# Fitting a minibinder to a Vibrio GCN5 family acetyltransferase

An exposed β-strand needs partners for its backbone hydrogen bonds, while hydrophobic side chains beside it need shelter from water. This site on a GCN5 family acetyltransferase from Vibrio posed both problems for an 88-residue minibinder, with charged residues around the rim. All structures and binding outcomes here were computed rather than measured.

Target sequence, possibly a single domain: MNLEEFQESDFDLLIKWIDSDELNYLWGGPAYVFPLTYEQIHSHCSKAEVFPYLLKVNGRHAGFVELYKVTDEQYRICRVFISNAYRGQGLSKSMLMLLIDKARLDFSATKLSLGVFEQNRCFSR

Starting binder: MKRRFSYEVELDLPGYNDDRILKVRVIVRAEGRTLEVDHEMDLGAESPEETRRVAPVRFLGEDPILIVSFDDESPFNPFTVELIPDDR

A model of the two together, with the target as the first chain:
């Protein structure tokens, strides 16, 4: 299991994965507008703060993640997507460990953060 | 009663060690208030139950339980954060 750099040849895969307005909103937040286009992905990924990756498992692409630079020492984990075929297999934790290693070793980061769009549950019985 | 909240998990990378123990800060925001809870989570754990961290808290005039764990079912987020009633 490893992270590979997300490249222009991979854009069609991401467009196929993010195939509804709702999924685009949950995955992409304010960065993207459904439908995804080549131009949108190229524009966002050209930013100096944006470090996009594909998650690869046994030679197959299993997901997408972006590291976003906030400061020299602080990065955000953004736009996580795990494809349906790979859910429930502990891949989110494994991906997090890969991201921690990359942030520490390649970016000399001391902080990673991950936020979630608002959820509407605070208390339930 | 359901309430809206958002959350963020901050990972302290110098605190990550060879035993795969990660220092985290869970930050919850709701109704103009902020709650912060620190935990150590075991990324080496084999089950979601072993990753679970629980803290009774005071928030929004109530005494809920904050729960953080890893989530393998979500396509978008490795963490689940819940606030549930303390009905002990």
């Amino acid at each position: 299991m490893n992270l590979e750099e997300f490249q222009e040849s991979d854009f069609d895969l991401l467009i196929k994965w993010i195939d509804s307005d709702e999924l685009n909103y949950l995955w992409g937040g304010p960065a993207y507008v459904f439908p995804l286009t080549y131009e949108q992905i190229h524009s966002h990924c050209s930013k100096a703060e944006v470090f996009p990756y594909l998650l690869k498992v046994n030679g197959r692409h299993a997901g997408f993640v972006e590291l976003y630079k906030v400061t020299d020492e602080q990065y955000r984990i953004c736009r996580v997507f795990i494809s349906n075929a790979y859910r429930g297999q502990g891949l989110s934790k494994s991906m997090l460990m890969l991201l921690i290693d990359k942030a520490r070793l390649d970016f000399s980061a001391t902080k990673l953060s991950l936020g979630v769009f608002e959820q509407n549950r605070c208390f339930s019985r | 009663m359901k309430r809206r909240f958002s959350y963020e998990v901050e990972l302290d990378l110098p605190g990550y060690n060879d035993d795969r123990i990660l220092k985290v800060r869970v930050i919850v925001r709701a109704e103009g208030r902020t709650l912060e809870v620190d935990h150590e989570m075991d990324l080496g754990a084999e089950s979601p139950e072993e990753t679970r961290r629980v803290a009774p808290v005071r928030f929004l005039g109530e005494d809920p339980i904050l729960i953080v764990s890893f989530d393998d079912e979500s396509p978008f987020n490795p963490f689940t954060v819940e606030l549930i009633p303390d009905d002990r």

The binder's first strand paired with target L112, L114 and V116, next to a target helix carrying L96 and I100. Each mutant was built on the best design so far, the template, and every change was in the binder.

## 1. E8→D/L13→S

E8 formed a salt bridge with target R76 and a hydrogen bond with S113. L13 nestled among target I100, R104 and L112, its backbone bonded to T110. The mutant's predicted affinity came out far behind the template's, and it was dropped. D8 kept only the bridge, while S13 merely grazed target R104. Lost hydrophobic burial was a plausible cause, though the changes were not separated.

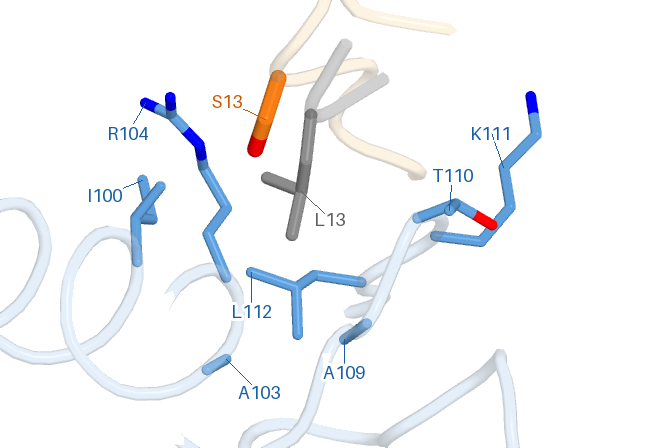
L13→S, with the old side chain gray, the new one orange, and target residues including I100, R104 and L112 blue. Each close-up shows one of several predicted models, with close polar atoms joined by dashes; the discussion ignores those that don't recur across predictions.

## 2. K2→R/F79→I

K2, in a loop, brushed target R121, and F79, on strand 6, lay against target L96. Neither mutant nor template was clearly the better predicted binder, so the template stayed. R2 found no steady partner, and I79 lightly touched target L96, L114 and V116, perhaps remaining hydrophobic enough for that surface.

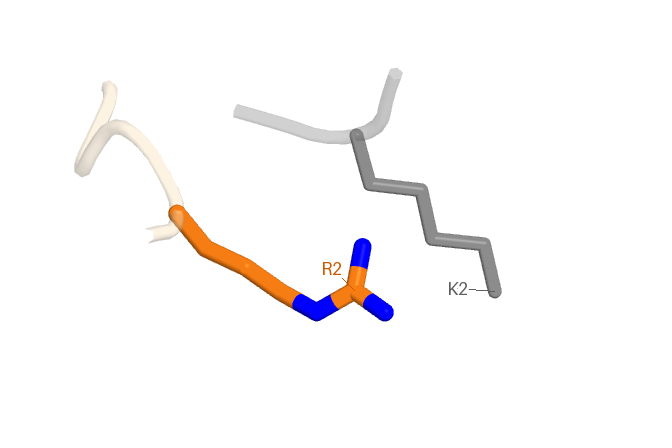
K2→R, with the old binder laid onto the new pose and no target residue near enough to draw.

## 3. E8→N/L13→K

These changes replaced the acid facing target R76 and the loop leucine beside target I100. The mutant was expected to bind far less avidly than the template and was discarded. N8 made no salt bridge, and K13 lost both the packing and the backbone bond to target T110. Like serine, lysine probably suited this hydrophobic niche poorly, although position 8 again confounded the comparison.

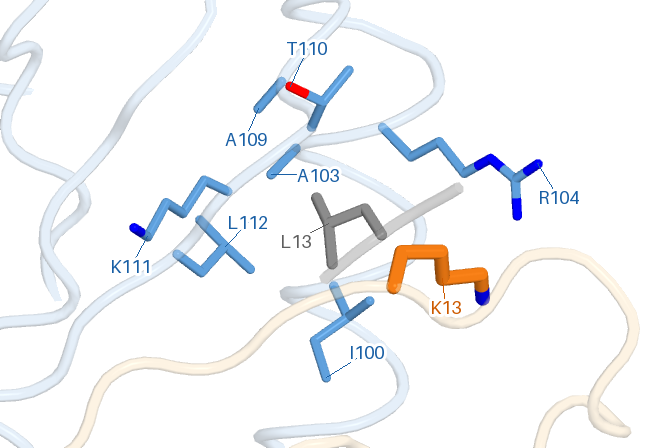
L13→K near target I100, R104, T110 and L112.

## 4. S6→R

S6, on strand 1, skimmed target V116 and E118. On this prediction, arginine left binding essentially unchanged, and it was not kept. R6 did form a salt bridge with target E118, but water may have competed for both charges.

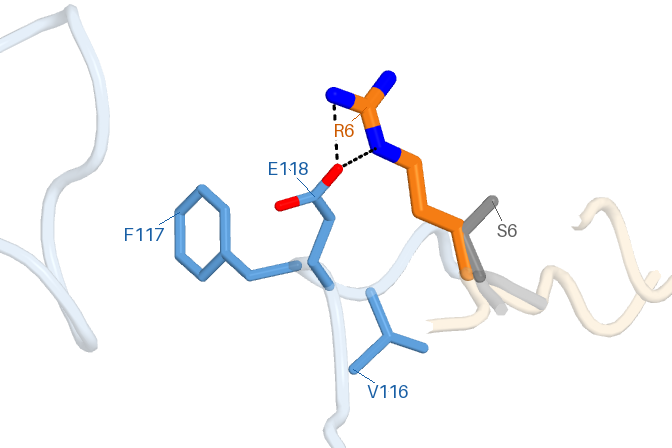
S6→R beside target V116, F117 and E118.

## 5. L60→V

L60 sat in a loop with no steady target contact. Computed affinity came out level with the template, which stood. V60 was equally detached, so its smaller size presumably mattered little.

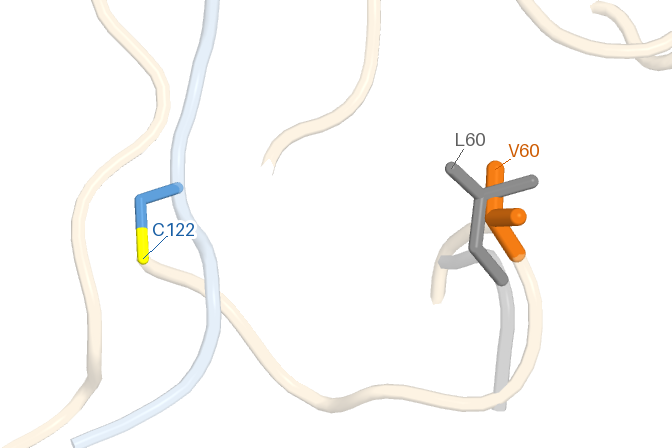
L60→V near target C122.

## 6. R4→Y

R4, in the N-terminal loop, grazed target E118, Q119 and N120. The prediction favored neither design, leaving the template in place. Y4 leaned on target N120, while binder R3 lost a backbone bond to target R121, possibly an even trade.

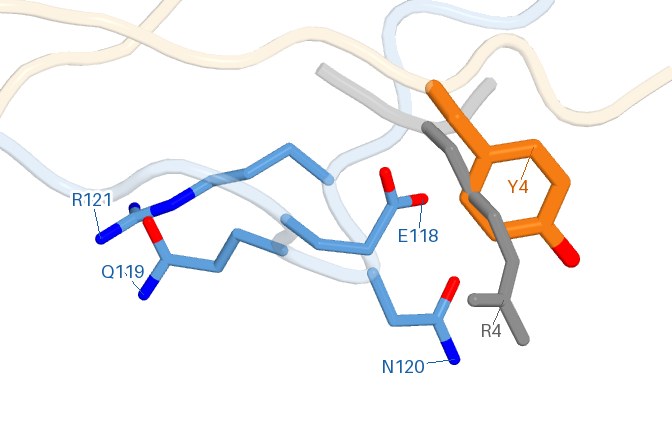
R4→Y alongside target E118, Q119, N120 and R121.

## 7. E62→I

E62, on strand 5, rested against target F123. The mutant was expected to bind much as the template did and was set aside. I62 touched the same ring, with no apparent reward for being more hydrophobic.

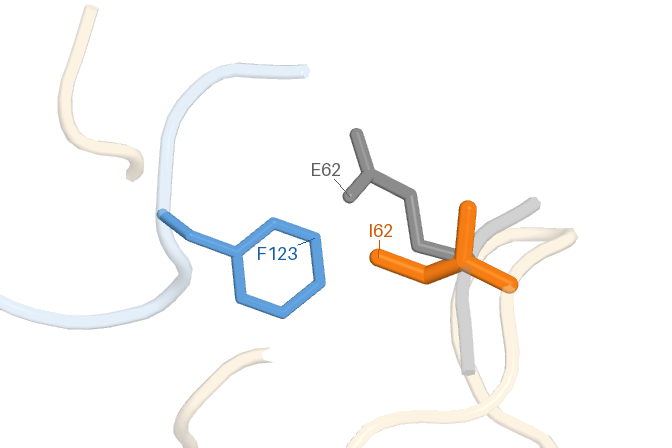
E62→I next to target F123.

## 8. L83→M

L83 met target F123 from strand 6. Methionine made no real difference to predicted binding and was not adopted. M83 preserved the contact, as one might expect of a flexible, similarly nonpolar side chain.

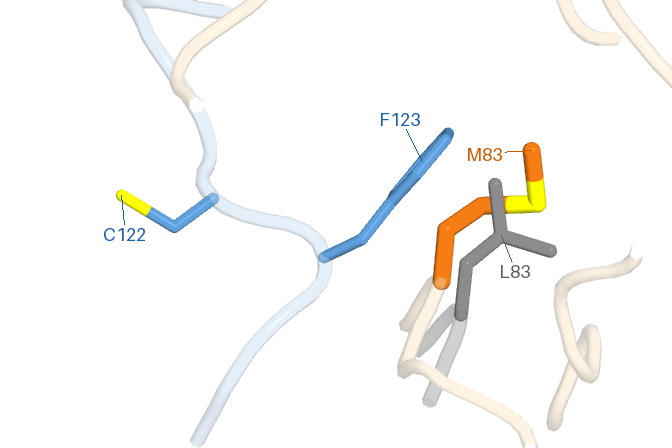
L83→M beside target C122 and F123.

## 9. E62→L

The glutamate against target F123 was replaced again, this time by leucine. Modelled affinity came out about even, and the template remained. L62 touched the ring, now joined by binder F59 and L60. With isoleucine also neutral, extra hydrophobic cover here seemed to count for little.

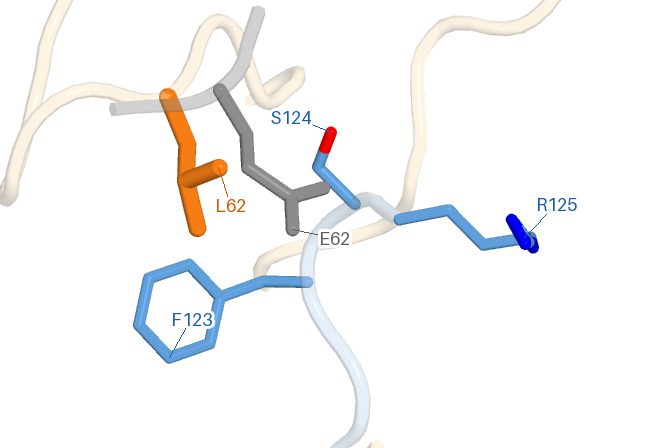
L62, replacing glutamate, near target F123, S124 and R125.

## 10. P14→R/P64→F

P14, in the loop after strand 1, touched target T110, and P64, on strand 5, touched target F123. Of the two designs, the better predicted binder was the mutant, which became the template.

Both new residues kept their predecessors' partners. Elsewhere, binder Y16 settled against target R104, binder R20 formed a salt bridge with target D101, and binder D12 lost its bridge to target K111. Removing P14 may have let the loop adjust, or F64 may have offered a better aromatic surface, but neither change could be credited alone.

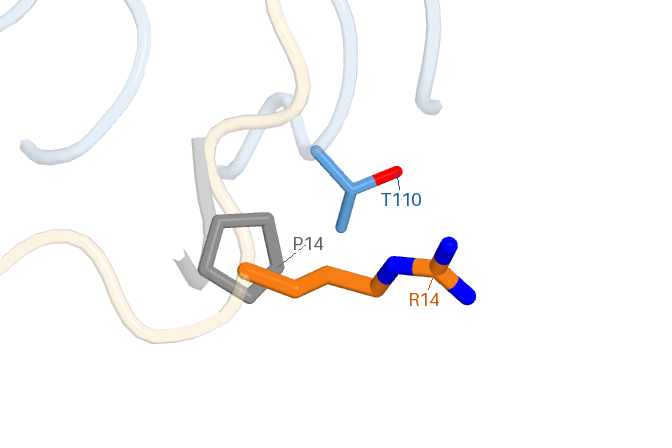
P14→R against target T110.

## 11. P78→L

P78, in the loop before strand 6, contacted target S92, M95 and L114. The mutant was expected to bind more avidly than the template and took its place.

L78 kept those partners and also reached target I77, V80 and L96, while binder F76 and N77 gained contacts with target F117. Leucine probably filled a hydrophobic pocket between the target's helix and sheet that the compact proline ring had only partly occupied.

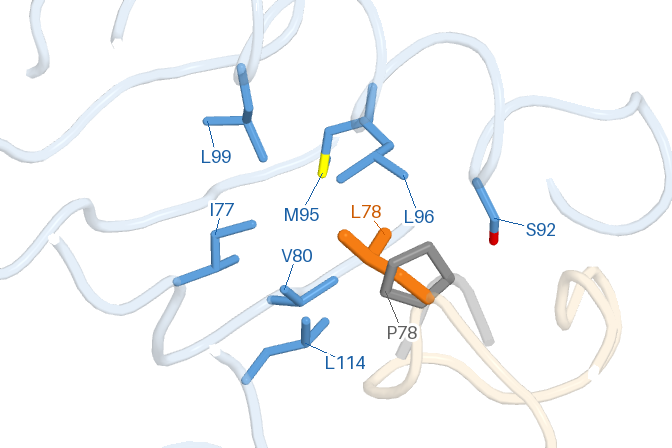
P78→L among target I77, V80, S92, M95, L96 and L114.

## 12. L11→A/Y16→G

L11, on strand 1, packed against target L96 and L112. Y16, in the following loop, covered target I100 and R104. On this prediction, the changes weakened binding, and they were rejected. A11 retained only its backbone bond to target L112, and G16 had no steady contact. Uncovering the helix face likely caused the loss, though each position's share was unresolved.

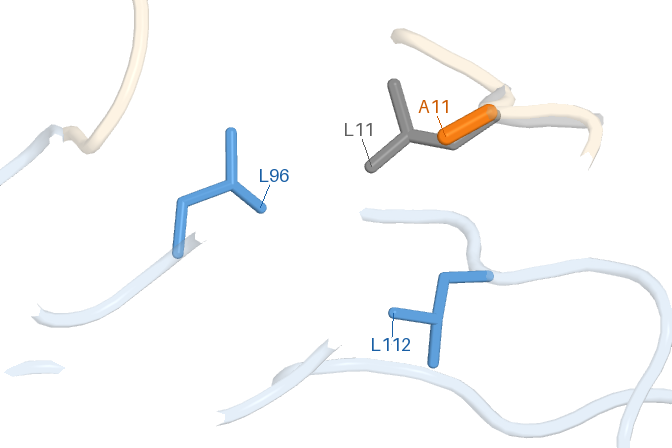
L11→A beside target L96 and L112.

## 13. Y7→L/P75→D

Y7, on strand 1, touched target E118 and bonded through its backbone to V116. P75, in a loop, lay against target F81 and R87, with a backbone bond to I82. Predicted affinity came out even with the template, which was retained. L7 now packed against target V116, and D75 lost the R87 contact. Both backbone bonds survived, which may explain the tolerance.

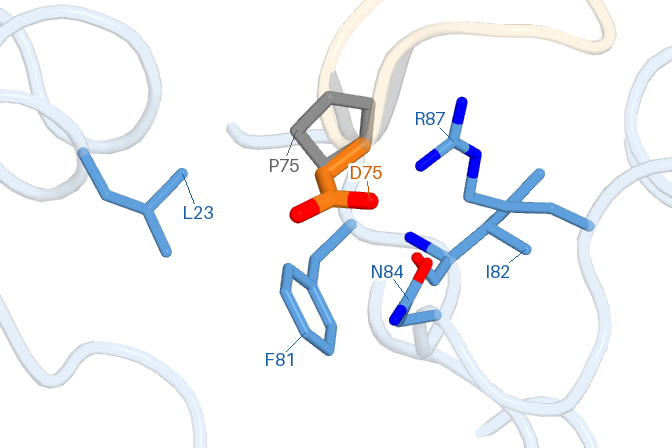
P75→D near target F81, I82 and R87.

## 14. F76→I

F76, in the same loop as L78, contacted target L26 and F117. Neither design emerged as the better predicted binder, so phenylalanine stayed. I76 reached both partners, suggesting that a nonpolar side chain sufficed without an aromatic ring.

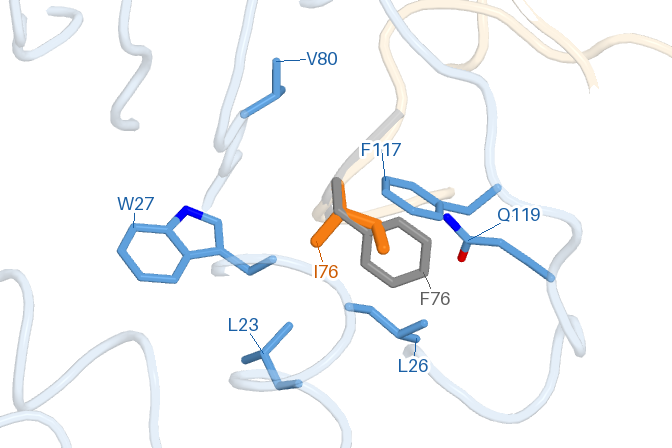
F76→I among target L23, L26, W27 and F117.

## 15. E82→K

E82, on strand 6, had no lasting target contact. The mutant was expected to bind about as well as the template and was not carried forward. K82 found no partner either, so the charge reversal probably went unfelt.

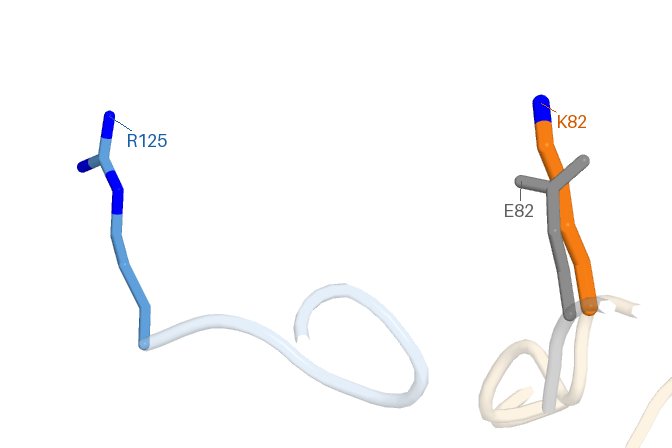
E82→K near target R125.

## 16. E8→S

In this template, E8 still formed its salt bridge with target R76. Serine left predicted binding about the same, and the template held. S8 lost the bridge and only brushed the target's strand. The bridge thus looked dispensable, pointing to L13 as the likelier source of the large losses in mutants 1 and 3, although those used an earlier template.

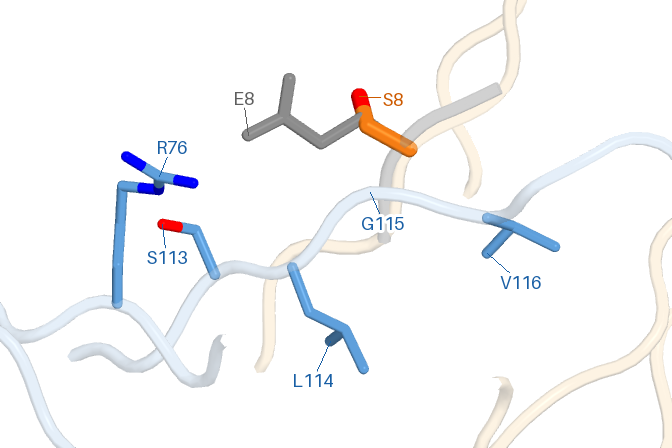
E8→S near target R76, S113, L114 and V116.

## 17. E10→R/F70→H

E10, on strand 1, grazed target K111, L112 and S113. F70, on strand 5, lay across target S92, K93 and L96. The mutant's computed affinity fell behind the template's, and it was dropped. R10 remained marginal, H70 held only target K93, and binder L11 slipped off target L96. The smaller, more polar histidine probably covered the helix less well, though placing arginine near target K111 may also have hurt.

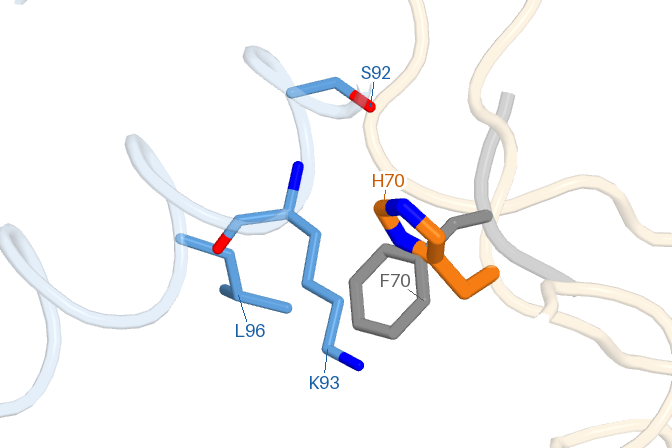
F70→H against target S92, K93 and L96.

## What this target wants from a binder

The best design was mutant 11, carrying P14→R/P64→F/P78→L. It was predicted to bind far better than the start, with a confidently modelled interface.

Final binder: MKRRFSYEVELDLRGYNDDRILKVRVIVRAEGRTLEVDHEMDLGAESPEETRRVAPVRFLGEDFILIVSFDDESPFNLFTVELIPDDR

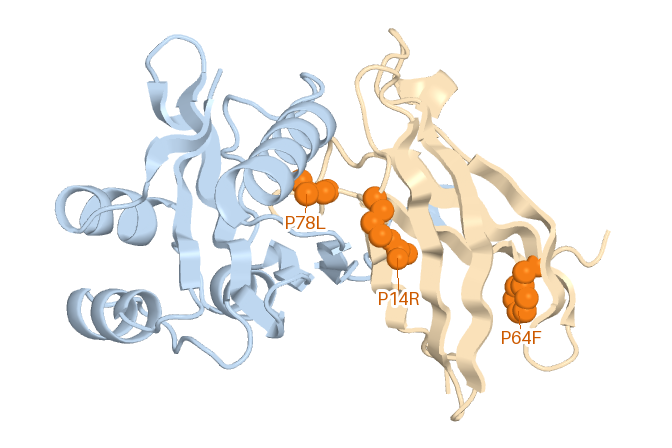
The final complex, with the target pale blue, the binder pale orange and the changed side chains as orange spheres.

The predictions favored backbone pairing from binder positions 7, 9, 11 and 13 to target V116, L114, L112 and T110, backed by hydrophobic cover of the neighboring helix. The clearest single preference was leucine over proline at binder position 78, in the pocket by target M95, L96 and L114. Paired changes also supported keeping the binder's leucines at 11 and 13 and aromatics at 16 and 70, over target L96, I100 and R104. R14 and F64 were favored only as a pair, and F64 had no steady contact in the final model.

Binder position 76 accepted either nonpolar residue tried. Adding or removing a salt bridge at the rim, or changing single residues around target F123, did little for predicted binding. What the predictions chiefly warned against was making the side chains over the target's helix small or polar, especially the binder's L13.